Q: The target is a glycosyltransferase family A protein from Ligilactobacillus salivarius: MEGKISVIVLAHGDEKELIRCVDRILNQNYKDYELVVVSTYRNLELEEKANNNDLMTLYVRDVDKLEELRAYALNKADGDRVLFVEPNDFLIDE

The starting nanobody, numbered sequentially along its chain, is: QVQLVESGGGLVQAGGSLRLSCAASGRTFSIESMGWFRQAPGKERESVAAIAVFGGITHYADSVKGRFTISRDNSKNTVYLQMNSLKPEDTAVYYCAATDSVNIRRISLYQYWGQGTQVTVSS

A model of the two together, with the target as the first chain:
Amino acid sequence: MEGKISVIVLAHGDEKELIRCVDRILNQNYKDYELVVVSTYRNLELEEKANNNDLMTLYVRDVDKLEELRAYALNKADGDRVLFVEPNDFLIDE
Amino acid sequence: QVQLVESGGGLVQAGGSLRLSCAASGRTFSIESMGWFRQAPGKERESVAAIAVFGGITHYADSVKGRFTISRDNSKNTVYLQMNSLKPEDTAVYYCAATDSVNIRRISLYQYWGQGTQVTVSS
């Protein structure tokens, strides 16, 4: 896929901030992307979102180093470009 | 590395039942979802049923809802497909598959595949 963006979110903190971040990404007008979420914890709402939206792929990894999460997520991403988004970051196209 | 071994296929009369089993071995701690897929001659492989390892979310193809049940034995890394009220159109090779994603519906995410077991439903 030429020009596709892999948006990567590493869930390492507050679950509510993560859910808001995921919702904002999935609600973007631009749809030529994939959302890869790698979480250190299980959250049923997040699993349901992943299973109800083909743009979102969810992985759960019990690791304690952020660099390992980043490496895992990069290996799973299929896009031509990668964008890491922290759960509390401001996204363009509000 | 994950190995998947199916069993329980065979020949059955229409209206009958079969139970498929799939045992996972190797580095199974990474498996997050498992499912059953089938392929009839001349057709593309299709999803039949899938289950999340944790949380218990399931998915069924419309053509099998109410007739097939997927279940899992957590202690044995084994998944089952109970197939009831079988029809000739259920005839196919049935494959067990596994993924390290919690997404259960998308065939493209399934990276481990069994060899398949033949199910033949005669009229």

A: All structures and outcomes here are computed predictions, untested by experiment.

Q: Is swapping the binder's serine 30 to glycine favourable for binding?

A: It is predicted to be neutral. Ser30, in CDR1, only grazes the target's Arg61, and glycine makes no lasting contact, so there seems little to lose.

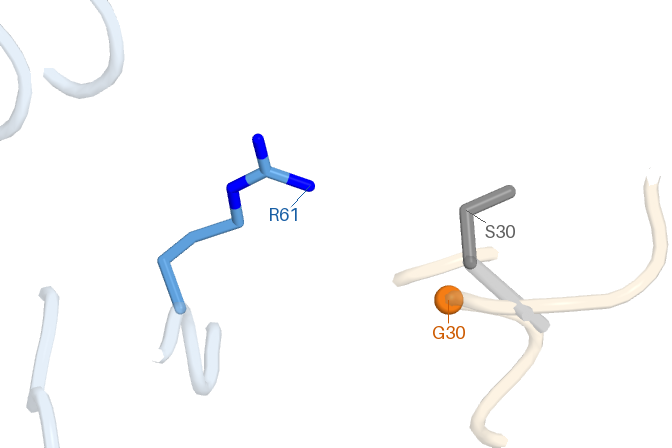
Serine 30 to glycine near target Arg61, with the old side chain gray, the new one orange and target residues blue. Each close-up shows one of several predicted models, with close polar atoms joined by dashes; the text goes by what most predictions agree on, which may be fewer bonds.

Q: Does the arginine 105 to tryptophan mutant bind more tightly or more loosely?

A: About equally well, by prediction. Arg105, in CDR3, brushes the target's Asn51 and Asn52. Tryptophan merely brushes Asn51, leaving its large ring mostly unused.

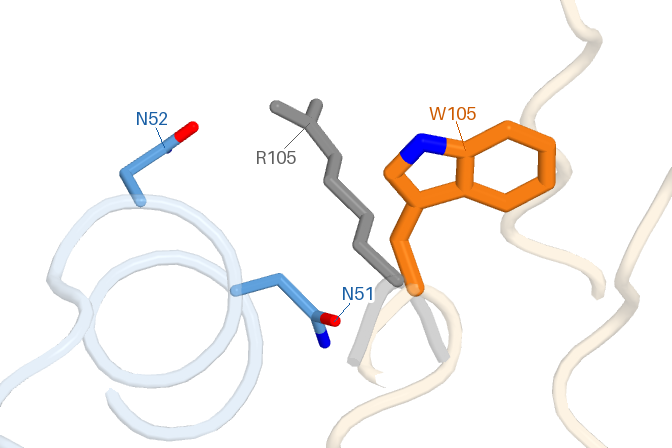
Arginine 105 to tryptophan beside target Asn51 and Asn52.

Q: What does asparagine 103 to tyrosine do to complex formation?

A: Complex formation is predicted to be strongly disfavoured. Asn103, in CDR3, hydrogen-bonds to the target backbone at Ala50, Met56 and Leu58, and rests against Ala50 and Thr57. The mutant has no reliable binding pose. A bulky ring probably cannot replace a compact amide bridging helix and strand.

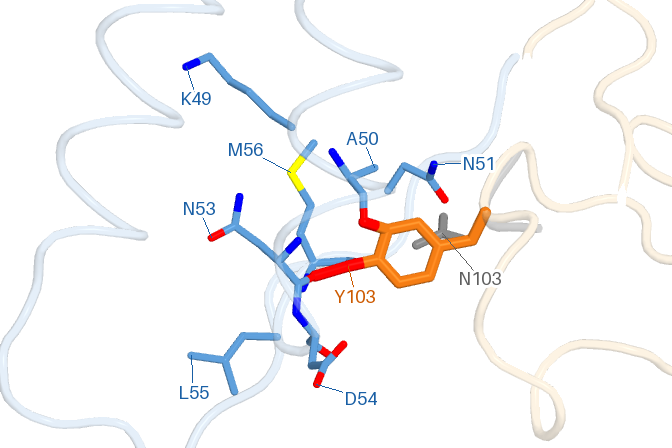
Asparagine 103 to tyrosine, with target residues including Ala50, Asn51 and Met56.

Q: And asparagine 103 to tyrosine with arginine 106 to tyrosine: help or hindrance?

A: A large predicted hindrance, again without a credible pose. Arg106, also in CDR3, normally lies against the target's Asp54 and hydrogen-bonds to Thr57 and the backbone of Asp54 and Met56. Tyr103 is so damaging alone that the second swap cannot be judged.

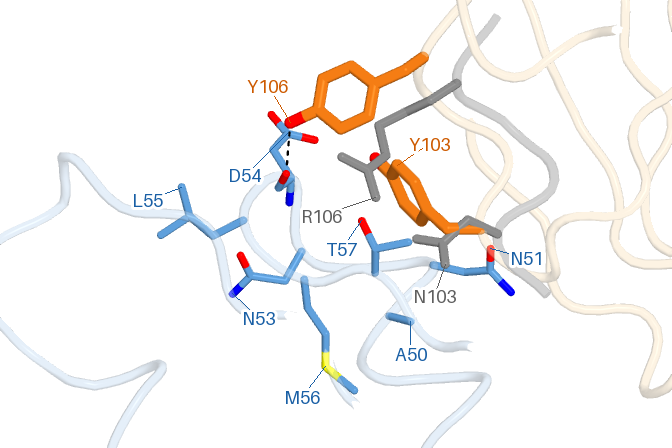
Asparagine 103 and arginine 106, each to tyrosine, near target Ala50, Asp54, Met56 and Thr57.

Q: Is isoleucine 57 to methionine favourable or unfavourable?

A: Favourable in the prediction, and it becomes the best design so far. Ile57, in CDR2, hardly reaches the target's Glu47 and Glu48, whereas methionine settles against Glu48 and Asn51. Its longer, flexible side chain apparently spans the gap to that helix.

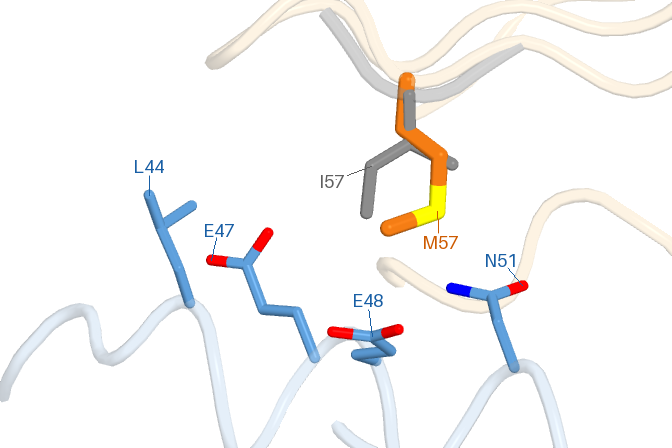
Isoleucine 57 to methionine facing target Glu47, Glu48 and Asn51.

Q: Does valine 102 to methionine tighten or loosen binding against that design?

A: Neither; predicted binding is similar. Val102, in CDR3, sits against the target's Glu47 and Leu58, while its backbone hydrogen-bonds to Asn51 and to the Leu58 backbone. Methionine keeps all this and adds Val60, and the binder's Met57 gains Glu47. However, the binder's Ser101 loses its hydrogen bond to Leu58 and Asn103 loses its packing against Ala50, so gains and losses may cancel.

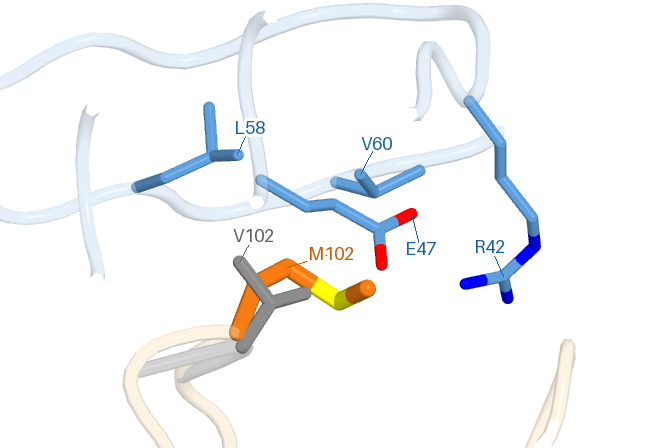
Valine 102 to methionine among target Glu47, Leu58 and Val60.

Q: How does phenylalanine 54 to tyrosine affect complex formation?

A: It is expected to leave it essentially unaffected. At this CDR2 position either ring lies against Arg42 in a target loop, and the added hydroxyl finds no new partner.

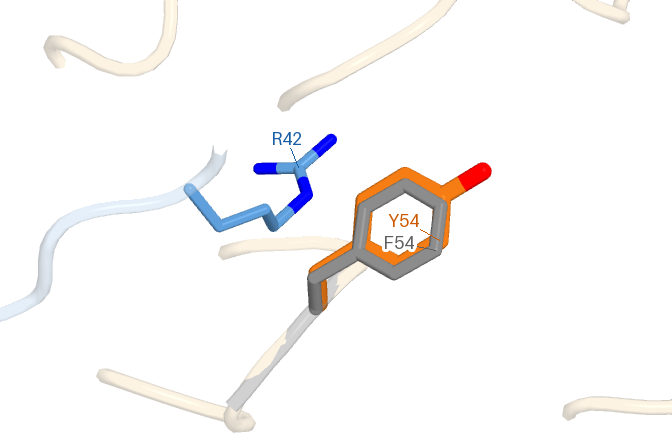
Phenylalanine 54 to tyrosine beside target Arg42.

Q: What is the verdict on phenylalanine 54 to glutamine with asparagine 103 to aspartate?

A: A major hindrance, computationally, with no dependable pose. Glutamine removes the ring against the target's Arg42. Aspartate resembles asparagine in shape but is negative and cannot donate hydrogen bonds to backbone carbonyls. Either swap could be responsible.

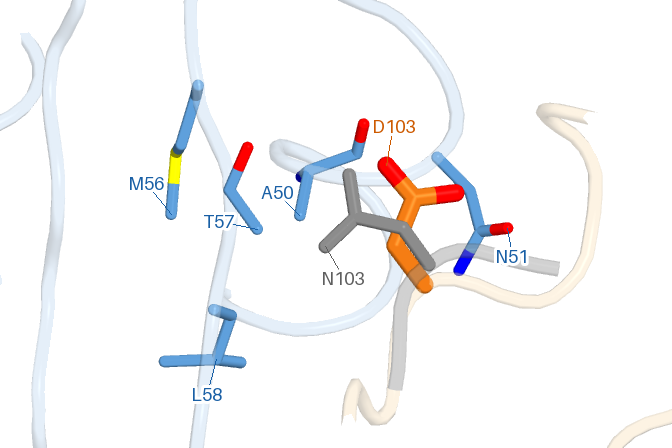
Asparagine 103 to aspartate near target Ala50, Met56 and Leu58.

Q: Is serine 101 to leucine favourable?

A: It is predicted to be highly unfavourable. Ser101, in CDR3, hydrogen-bonds to the target's Leu58 backbone and touches Tyr59; the mutant has no convincing pose. Leucine lacks the hydroxyl and may be too large to sit so near the strand.

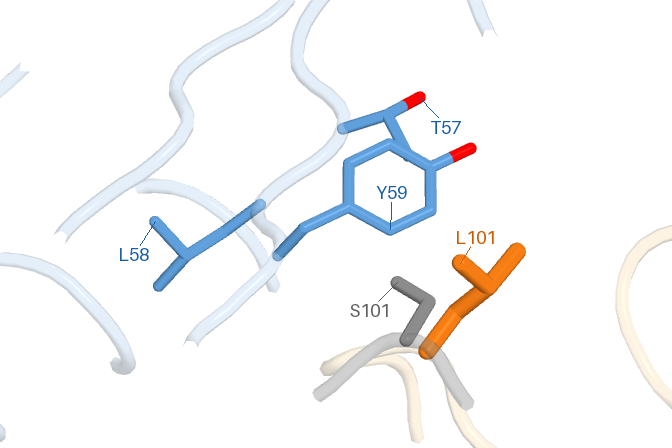
Serine 101 to leucine alongside target Thr57, Leu58 and Tyr59.

Q: Does valine 102 to leucine with arginine 106 to serine bind more tightly than the best design so far?

A: It is modelled as binding about as well. Leucine keeps valine's contacts and adds the target's Tyr59 and Val60, while serine gives up arginine's hold on Asp54, Met56 and Thr57. The binder's Met57 gains Glu47, and Asn103 stops packing against Ala50. The swaps may offset each other.

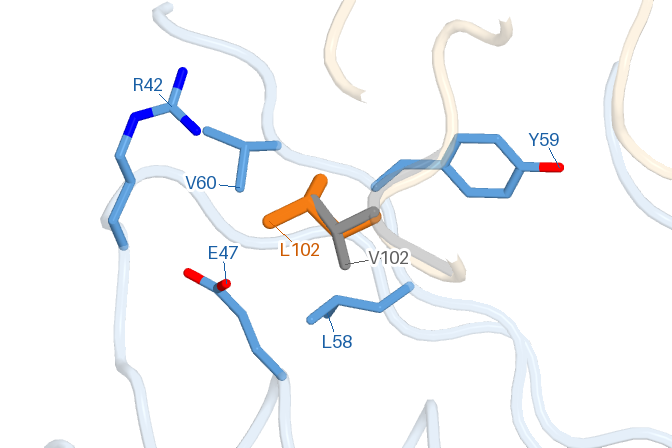
Valine 102 to leucine among target Glu47, Leu58, Tyr59 and Val60.

Q: What happens to complex formation with glutamate 32 to tryptophan and leucine 109 to serine?

A: It is predicted to suffer badly, and no trustworthy pose emerges. The swaps remove the salt bridge from Glu32 in CDR1 to the target's Arg42, and the leucine in CDR3 that leans on the target's Thr57. Their effects cannot be separated.

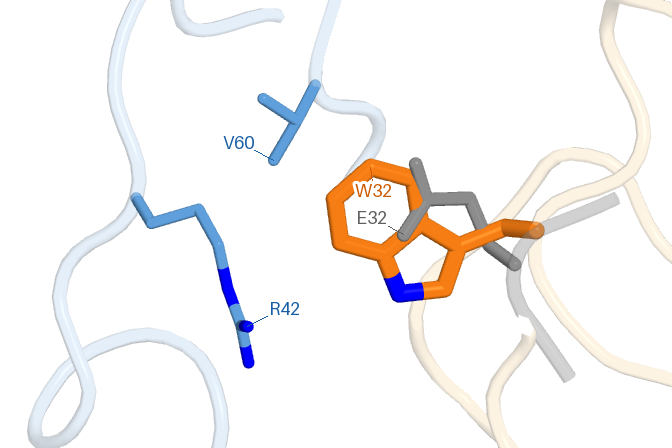
Glutamate 32 to tryptophan near target Arg42 and Val60.

Q: Is asparagine 103 to leucine a help or a hindrance?

A: A severe predicted hindrance, leaving the pose uncertain. Leucine is close to asparagine in size but has no polar group for the target backbone at Ala50, Met56 and Leu58. That suggests hydrogen bonding matters here, beyond simply fitting.

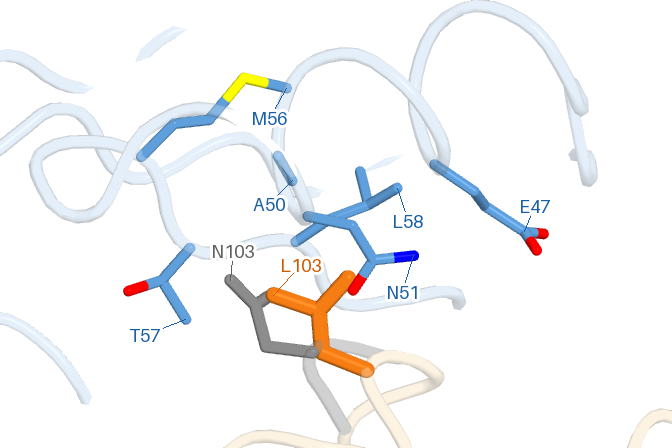
Asparagine 103 to leucine near target Ala50, Met56 and Leu58.

Q: Is valine 102 to leucine favourable on its own?

A: Favourable, as modelled, and it joins Met57 in the best design so far. Leucine preserves the backbone hydrogen bonds and extends the packing from the target's Glu47 and Leu58 to Tyr59 and Val60. The binder's Met57 again gains Glu47 while Asn103 loses its packing against Ala50. Unlike methionine, leucine reaches Tyr59 and spares the Ser101 hydrogen bond, which may explain the difference. The result also implies that losing Arg106 cancelled this benefit earlier.

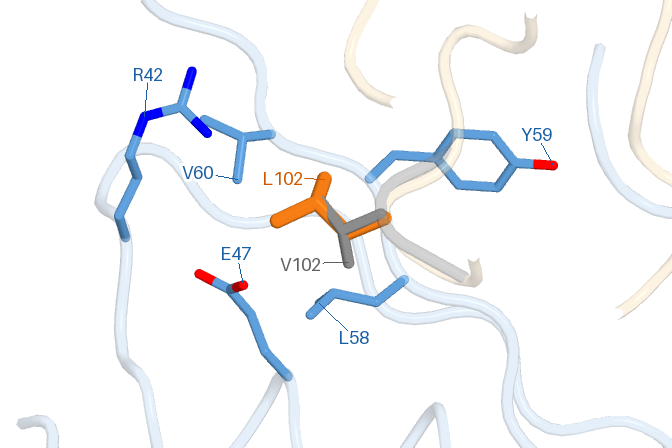
Valine 102 to leucine with target Glu47, Leu58, Tyr59 and Val60.

Q: Does alanine 52 to asparagine with asparagine 103 to serine bind more tightly or more loosely?

A: More loosely, the prediction says. Ala52, in CDR2, has no stable contact, and asparagine there hydrogen-bonds to the target's Glu47. Ser103 still touches Thr57 and bonds to the Leu58 backbone, but loses Ala50 and Met56. The binder's Arg105 now packs against Asn51, while Leu102 loses Tyr59. The thinner network at 103 is the likelier cause, though neither swap is isolated.

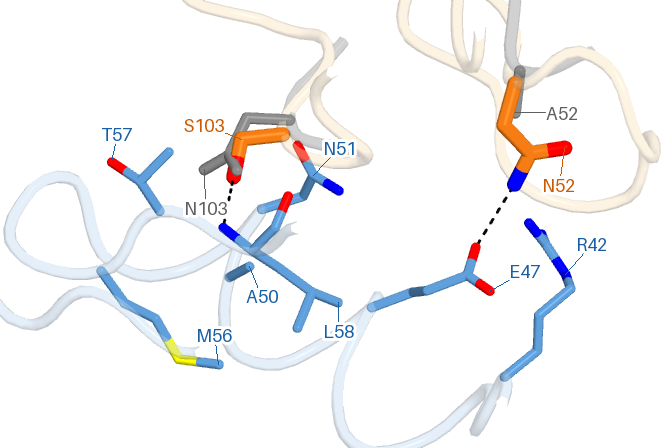
Alanine 52 to asparagine and asparagine 103 to serine, with target Glu47, Ala50, Met56 and Leu58.

Q: How does alanine 52 to asparagine with glycine 55 to serine affect complex formation?

A: Complex formation is predicted to be favoured, and both swaps enter the best design so far. Neither original CDR2 residue holds the target steadily, whereas both replacements hydrogen-bond to its Glu47, although the binder's Arg106 no longer packs against Asp54. Small donors plausibly suit that carboxylate, but the credit belongs to the pair.

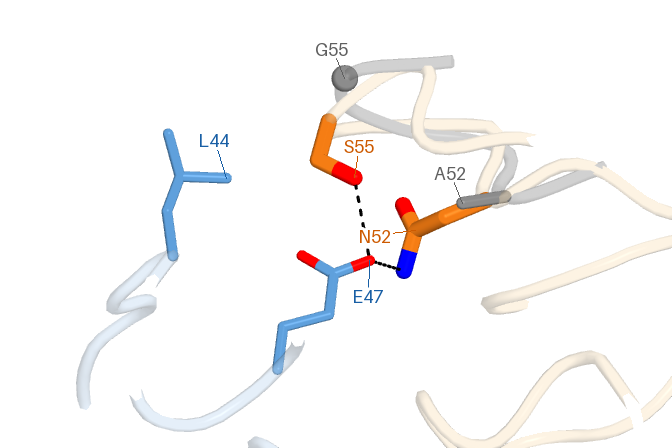
Alanine 52 to asparagine and glycine 55 to serine near target Leu44 and Glu47.

Q: Do aspartate 100 to glutamate and leucine 102 to phenylalanine together help or hinder?

A: They are predicted to hinder greatly. Like Asp100 in CDR3, glutamate touches the target's Tyr59, hydrogen-bonds to Tyr72 and forms a salt bridge with Lys76. Phenylalanine keeps leucine's contacts and adds Arg42. The contacts do not explain the drop.

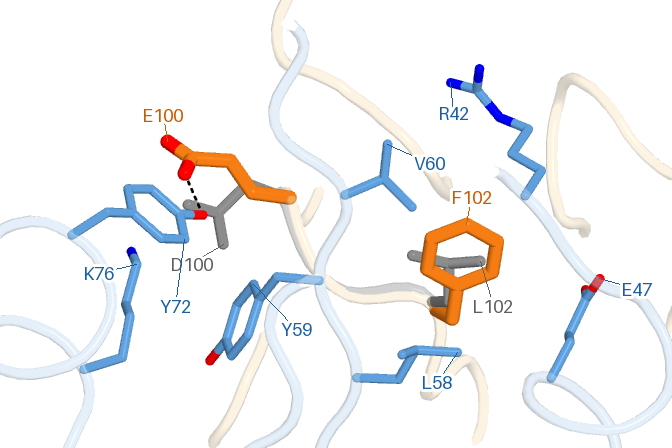
Aspartate 100 to glutamate and leucine 102 to phenylalanine, with target Arg42, Tyr59, Tyr72 and Lys76.

Q: Which design is best overall?

A: The one carrying Asn52, Ser55, Met57 and Leu102. It has a confidently modelled interface and is predicted to bind far better than the start: QVQLVESGGGLVQAGGSLRLSCAASGRTFSIESMGWFRQAPGKERESVAAINVFSGMTHYADSVKGRFTISRDNSKNTVYLQMNSLKPEDTAVYYCAATDSLNIRRISLYQYWGQGTQVTVSS

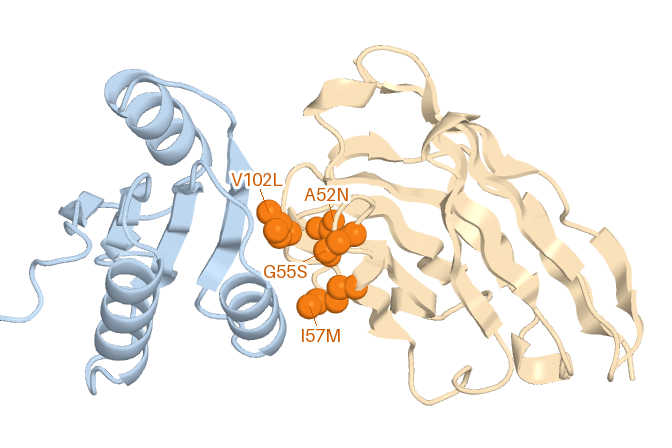
The final complex, with the target pale blue, the binder pale orange and side chains that differ from the start as orange spheres.

Q: What does this target want from a binder?

A: The predictions favour a CDR3 fitted closely along the target strand from Met56 to Val60. That means a small, polar serine at binder position 101, leucine for packing at 102, and asparagine at 103 to hydrogen-bond with the target backbone. Asp100 meets the target's Tyr72 and Lys76, while Arg106 and Leu109 contact its Thr57.

At the target helix, they favour methionine at binder position 57 against Glu47 and Glu48, with the donors Asn52 and Ser55 bonding to Glu47. The target's Arg42 pairs with the binder's Glu32 and accepts either phenylalanine or tyrosine at 54. Binder positions 30 and 105 tolerate the swaps tried.

The predictions argue against replacing Asn103, putting leucine at 101, shortening Arg106 to serine, or combining Trp32 with Ser109. They also disfavour Glu100 with Phe102, even though that pair touches more of the target.